Interviewer: The target is a STAS domain-containing protein, possibly just one domain of it, with this sequence: MRIDLTQTDVHLVARLSGRMTFADHGLFRKMLDGIRSDGVKSCVFDLAGLDAIDSSGLGMLMLAIEDARKGGWSLTVANAVGPVRQLLQLSRLDQMLKVA
The starting minibinder is: SALRRRRRENEEFLLEQFRLFARLAREQGLPPEQFVRELARPMYRSVARTEGDDSEEAVEEARRRIDALIAEVLREQAEEIARERA

Backbone model:
């Protein structure tokens, strides 16, 4: 998985591309730790470039939702397409994700 | 060692995942053991692979480690529920 970050003031866009799998949990944790330490108040996870996600990737998104709730920052998961969108809908994550 | 650090980081992540999955299952009214185990099943080979070995022996060891972590998480949840009702 690749992550491209664009931050303007307290707003962050994280573009996730490639495949989001178990091997990516260290990279993902590092990104979440950076959100907390950089004073981000709102974040968008842009999934337009994401080709695949597995159960570990779903779990990473769930952990980010919990981090946002505990940290008081907003999180939006946007632009999921194809098999990734279908899997999010099947797992009911689209109902648990906050839309800012 | 690098391997021992990798295994520790994997276990920390797995525990976070399984605790979250068990909590979400409870909130959704789903059976927590079945929900967590179904989500964990695809992780067996991934854990082995990230630790540098996806032989059948390593995958089976990863399964046993994951099953033990899940059992621990479910025990913790049961104790929390019992304490809340006390």
């Amino acid at each position: 998985m690749r992550i491209d970050l664009t931050q303007t003031d307290v707003h962050l866009v994280a573009r996730l591309s490639g495949r989001m799998t178990f091997a990516d949990h260290g990279l993902f944790r590092k990104m979440l730790d950076g959100i907390r330490s950089d004073g981000v108040k709102s974040c968008v996870f842009d999934l337009a470039g994401l080709d695949a996600i597995d159960s570990s990737g779903l779990g990473m998104l769930m952990l980010a939702i919990e981090d946002a709730r505990k940290g008081g920052w907003s999180l939006t998961v946007a632009n999921a397409v194809g098999p990734v969108r279908q899997l999010l809908q099947l797992s009911r994550l689209d109902q648990m994700l906050k839309v800012a | 060692s690098a391997l021992r650090r990798r295994r520790r980081e994997n276990e920390e992540f797995l525990l976070e995942q399984f605790r979250l999955f068990a909590r979400l299952a409870r909130e959704q009214g789903l059976p927590p053991e079945q929900f967590v185990r179904e989500l964990a099943r695809p992780m067996y080979r991934s854990v082995a692979r990230t630790e540098g070995d996806d032989s059948e022996e390593a995958v089976e060891e990863a399964r046993r480690r994951i099953d033990a972590l899940i059992a621990e998480v479910l025990r913790e949840q049961a104790e929390e529920i019992a304490r809340e009702r006390a």
How does it sit?

Designer: It lays two helices against a largely helical surface. The first covers target F22, G59, M62 and L63, with a salt bridge from binder E16 to target R29. The second touches target F22, A23, S55 and S56. These structures, like every change in binding, are computed by a model, not measured.

Interviewer: What do N10H and Q28L do on the first helix?

Designer: The candidate ranks worse, so the start remains the parent. Binder H10 still touches target F22 but lacks the asparagine's hydrogen bond to target H25, and binder S46 leaves that phenylalanine. L28 packs more closely on target R92, apparently without compensating.

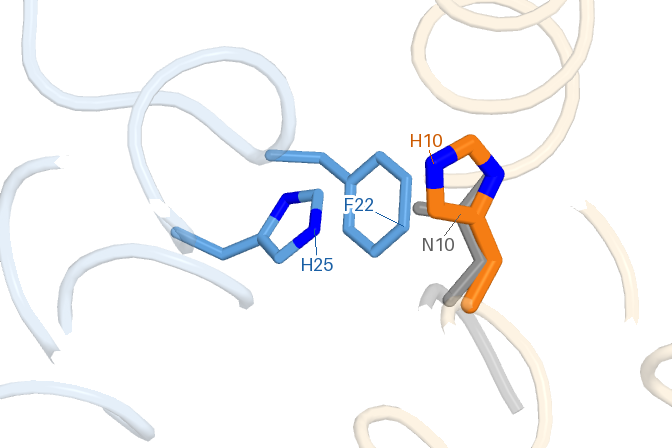
N10H is shown by target F22 and H25, with the old side chain gray, the new one orange and target residues blue. Only one of the repeated predictions is pictured each time, with dashes for its possible hydrogen bonds; some don't hold up in repeat predictions, and the text doesn't count them.

Interviewer: What about F13K, M43Q and S46K?

Designer: Predicted affinity falls sharply, and the model cannot place the binder reliably. In the parent, F13 lies against target F22, H25, M60 and L63, while M43 touches target S56 and S46 touches target F22. Lysines beside that mostly greasy patch may be costly to bury.

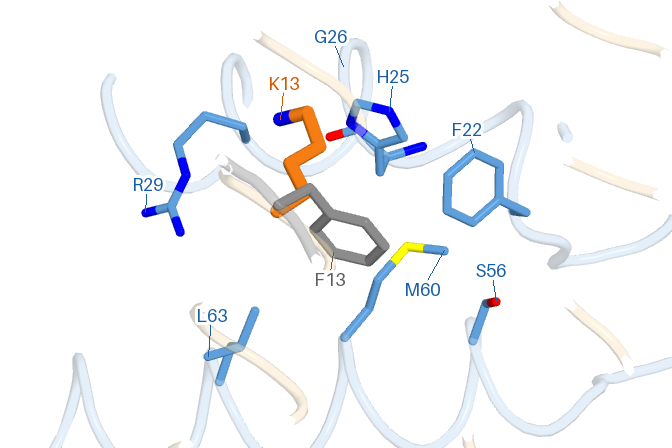
F13K is overlaid on the parent's pose, near target F22, H25, M60 and L63.

Interviewer: And F21I with L39V?

Designer: They are expected to hurt. Binder I21 keeps target M62 but loses target G59, V39 gives up the backbone hydrogen bond to target S55, and L24 slips off target M62. These shorter, branched side chains probably lack the reach.

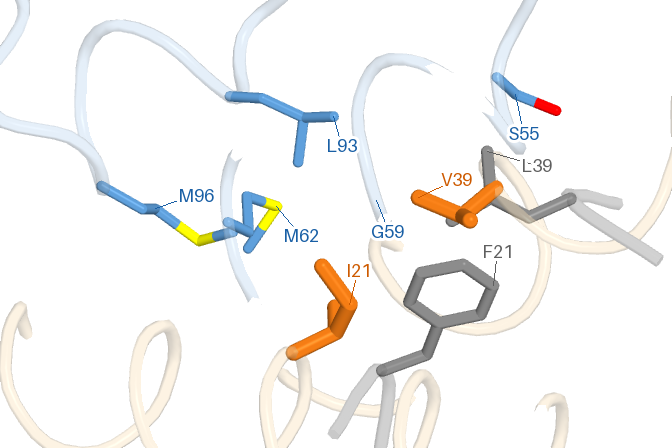
F21I and L39V appear with target S55, G59 and M62.

Interviewer: How do L24F and L39Q fare?

Designer: This candidate ranks better and becomes the parent. Binder F24 keeps target M62 and M96 and adds R92, plausibly because a ring covers more surface. Q39 preserves the leucine's contacts with target S55. That points toward F24, though the edits come together.

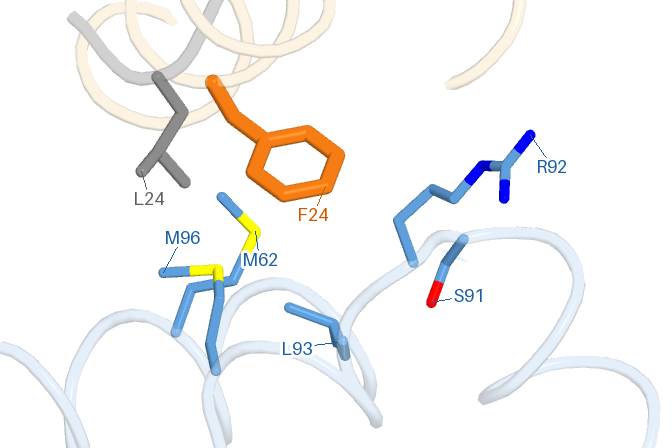
L24F is drawn among target M62, R92, L93 and M96.

Interviewer: Suppose that parent takes N10Q, Q17T, Q28Y and Q39L.

Designer: That is a large predicted loss, with no dependable pose. The parent's N10, Q17 and Q39 hydrogen-bond to target H25, G59 and S55 respectively, and Q28 rests on target R92. Leucine at 39 only restores the starting residue, so the other edits are likelier suspects.

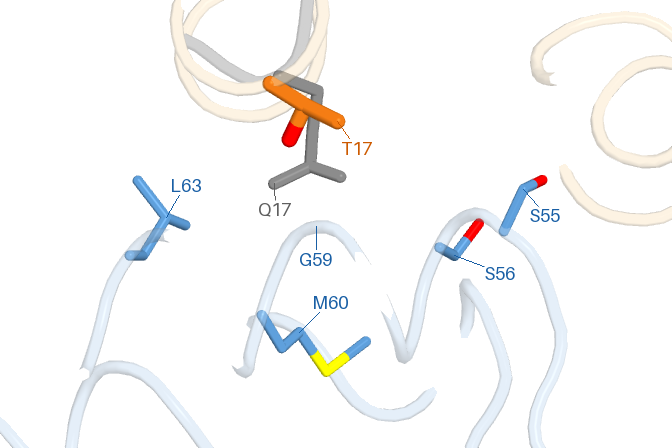
Q17T is shown near target S56, G59 and M60.

Interviewer: What happens with F21L and V47P?

Designer: The binder is far less likely to bind, by the model, and its placement is uncertain. Leucine replaces the ring over target G59 and M62, and proline replaces a valine touching target F22. Proline lacks the backbone NH a helix uses, so it may distort the second helix.

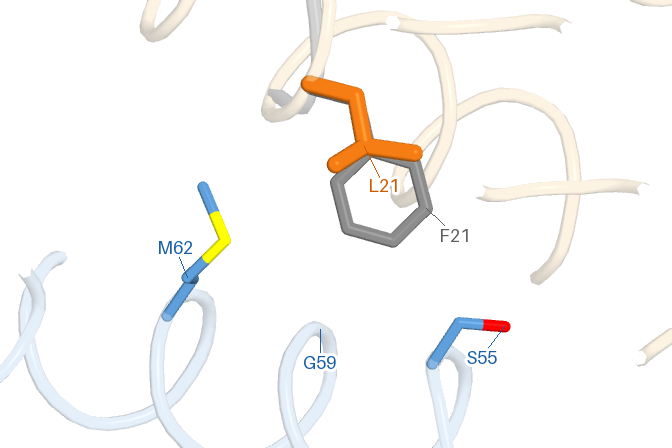
F21L is superimposed on the parent's pose beside target S55, G59 and M62.

Interviewer: And Q17R with Q39E?

Designer: They rank far worse, leaving no trustworthy structure. The glutamines they replace sit against target G59 and S55. Neither offers an opposite charge, so burying arginine and glutamate there is probably unfavorable.

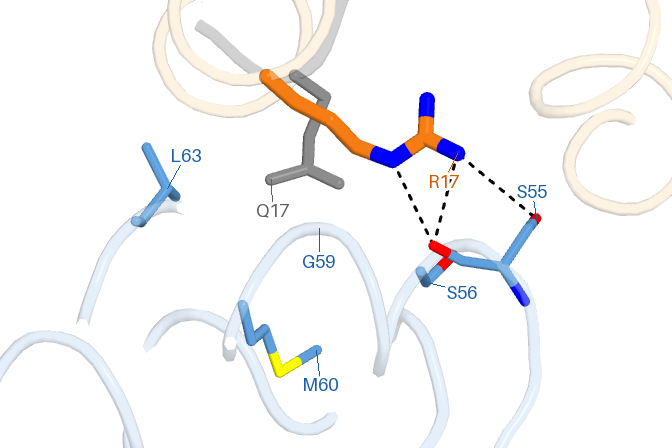
Q17R appears beside target S56, G59 and L63.

Interviewer: What of Q17M and L20F?

Designer: Predicted affinity falls. Binder M17 stays on target G59 without the glutamine's hydrogen bond to its backbone. F20 keeps target M62 and L63 and also reaches E66. The ring might crowd this spot, but the contacts don't settle the cause.

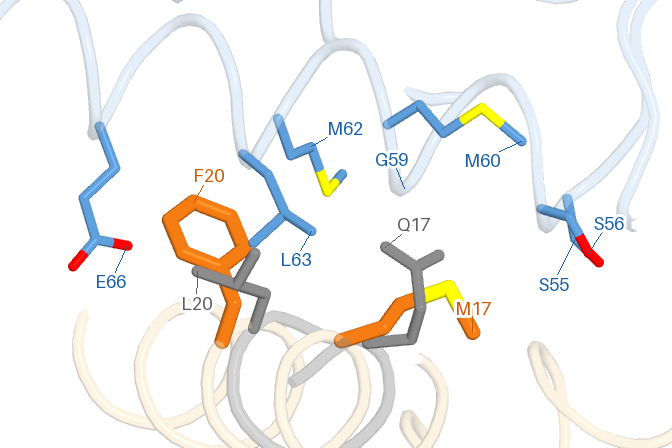
L20F and Q17M face target G59, M62, L63 and E66.

Interviewer: How about E9T, N10W, Q17N and L20Q?

Designer: Together they are expected to hurt badly, and no convincing pose emerges. Binder E9 only grazes target H25 in the parent, but N10 and Q17 make hydrogen bonds, and L20 covers target M62 and L63. Polar glutamine may suit that last patch poorly, as may tryptophan's bulk at 10.

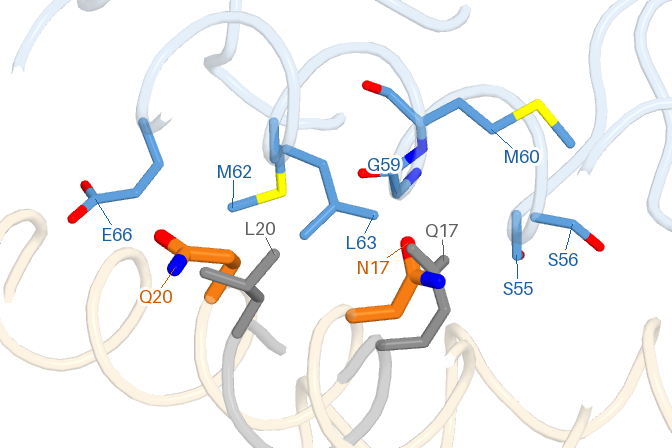
Q17N and L20Q are drawn with target G59, M62 and L63.

Interviewer: What comes of N10Y and P42L?

Designer: Another large predicted loss, again without a reliable placement. Binder P42 merely brushes target S55, whereas N10 fits against target F22 and H25. Tyrosine may be too big there, although replacing the proline could also alter the second helix.

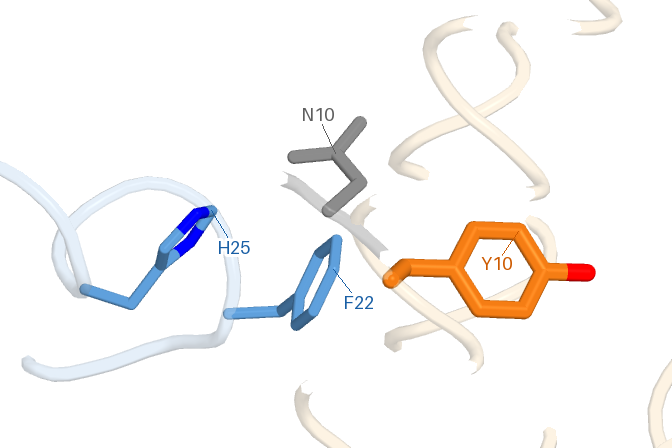
N10Y sits beside target F22 and H25.

Interviewer: And F13N, F21Q and F24M?

Designer: The candidate ranks far worse. Binder N13 loses target M60 and L63, Q21 hardly reaches target G59 and M62, and M24 loses target R92. Binder Q17 also switches its hydrogen bond from target G59 to H25, and N10 loses its own. Removing all these rings likely leaves too little nonpolar packing.

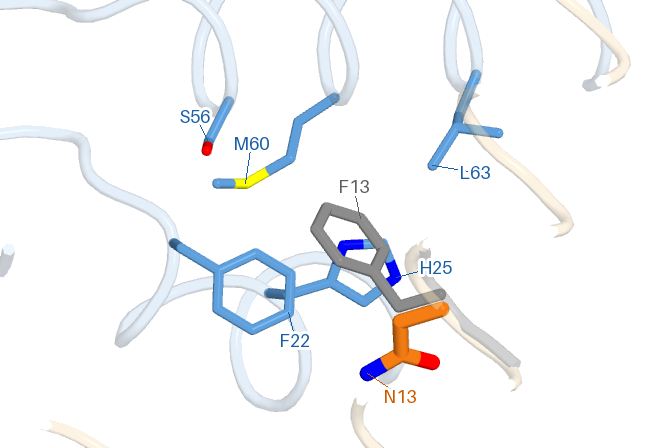
F13N is shown with target F22, H25, M60 and L63.

Interviewer: What do L14F and V47L do?

Designer: Predicted affinity drops steeply, and the model finds no credible pose. Both binder positions pack on target F22 in the parent, and both edits add bulk. My inference is that the space around that ring is already full.

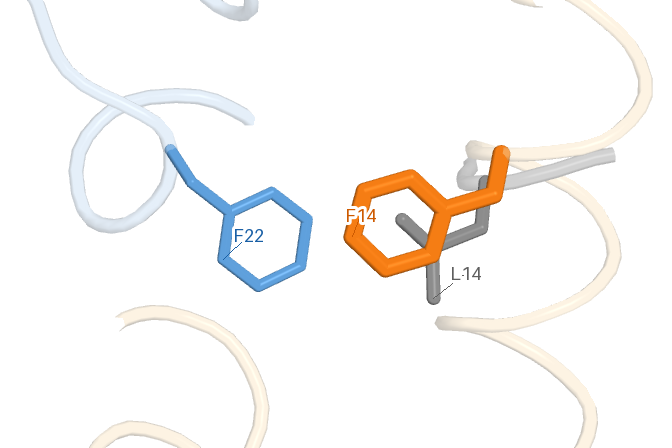
L14F appears next to target F22.

Interviewer: How about Q17L with Q34E?

Designer: This is a predicted gain, and both edits carry forward. Binder L17 stays on target G59 while giving up the hydrogen bond, so that bond is dispensable. Leucine may fit the greasy surroundings especially well, since the methionine candidate shows no such gain. Position 34 has no lasting target contact before or after, though E34 could act indirectly.

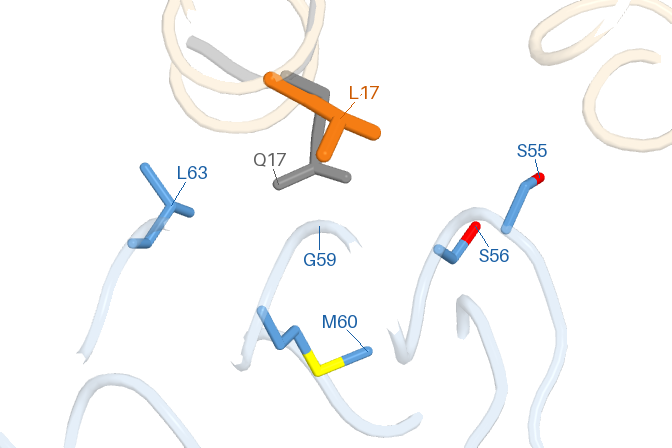
Q17L is drawn near target S56, G59, M60 and L63.

Interviewer: What follows from F13A, L20A and E27R?

Designer: The candidate is more likely to bind, by the model, and becomes the parent. Binder A13 loses target M60 and L63, and A20 loses target M62. But R27, unlike the glutamate, reaches the target, forming a salt bridge with E66 despite the like charge of R69 nearby.

Binder L17 also gains target F22 and H25, and binder E16 takes over from N10 in hydrogen-bonding to that histidine. Binder M43 and S46 lose some packing. The alanines may let the first helix settle differently, but no edit is isolated.

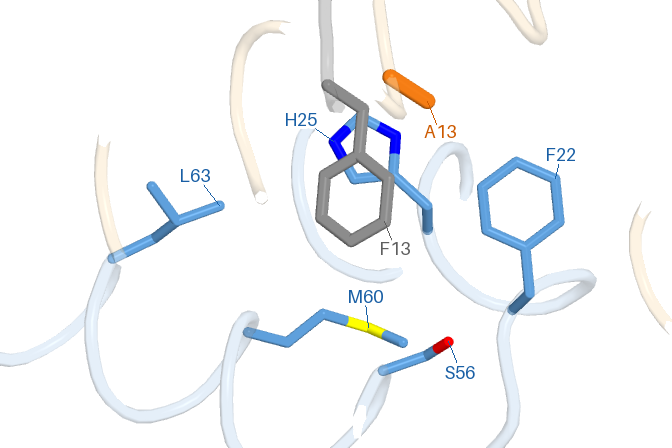
F13A is shown against target F22, H25, M60 and L63.

Interviewer: And L14V, F35Y, Q39M and S46E?

Designer: They are expected to help, and all join the parent. Binder V14 keeps target F22, Y35 keeps target M62, and E46 only skims target T21, F22 and D54. M39 retains the backbone hydrogen bond to target S55 and adds L58, a natural partner for a long nonpolar chain. Binder L17 gains target S56, and R27 gains target M96. The benefit may be shared.

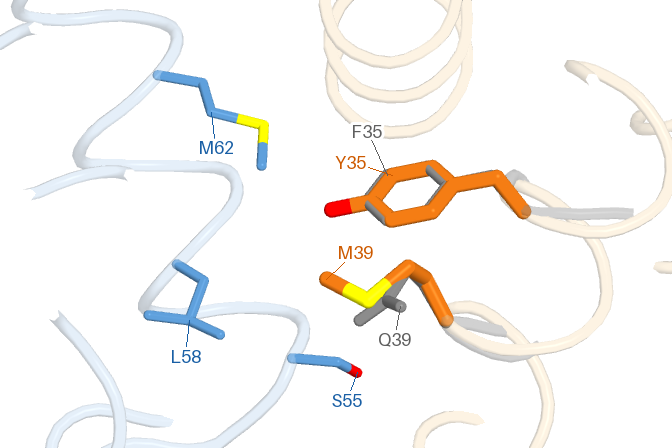
Q39M and F35Y appear with target S55, L58 and M62.

Interviewer: What about N10W and R23H?

Designer: That ranks far worse, so the parent stands. Binder H23, shorter and mostly neutral, loses the arginine's salt bridge to target E66. W10 still touches target F22, and binder L17 gains target L63, but binder T50 leaves target A23. Both the lost charge pair and the added bulk could matter.

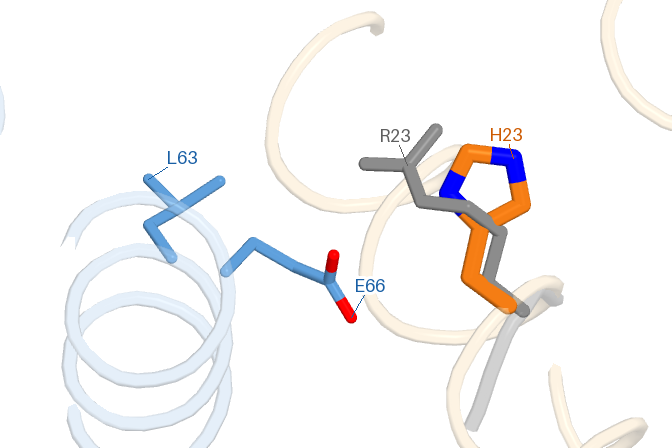
R23H is drawn near target L63 and E66.

Interviewer: Which design comes out best overall?

Designer: That same parent, which ranks far better than the start and has a confidently predicted interface. It carries F13A, L14V, Q17L, L20A, L24F, E27R, Q34E, F35Y, L39M and S46E: SALRRRRRENEEAVLELFRAFARFARRQGLPPEEYVREMARPMYREVARTEGDDSEEAVEEARRRIDALIAEVLREQAEEIARERA

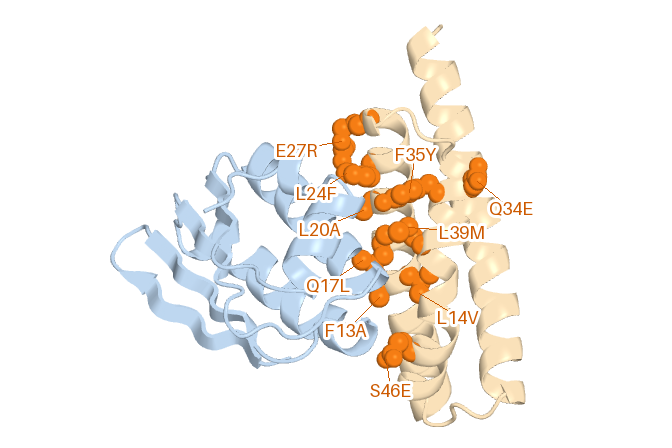
The final complex shows the target in pale blue, the binder in pale orange and side chains changed from the start as orange spheres.

Interviewer: So what does this target want from a binder?

Designer: The predictions favor a nonpolar core. Binder L17 spans target F22, H25, S56, G59 and M60. Rings at binder 21, 24 and 35 gather around target M62, and M39 reaches target S55 and L58. Target F22 is surrounded by modest side chains at binder 10, 13, 14 and 47, along with M43, and alanine suffices at binder 20. At the edges, the model favors complementary charges: binder E16 for target R29, and binder R23 and R27 for target E66.

Since the edits come in groups, the cautions are inferences. The predictions argue against extra bulk at binder 10, 14 and 47, charge at 13 or 17, proline at 47, and giving up the ring at 21 or the arginine at 23.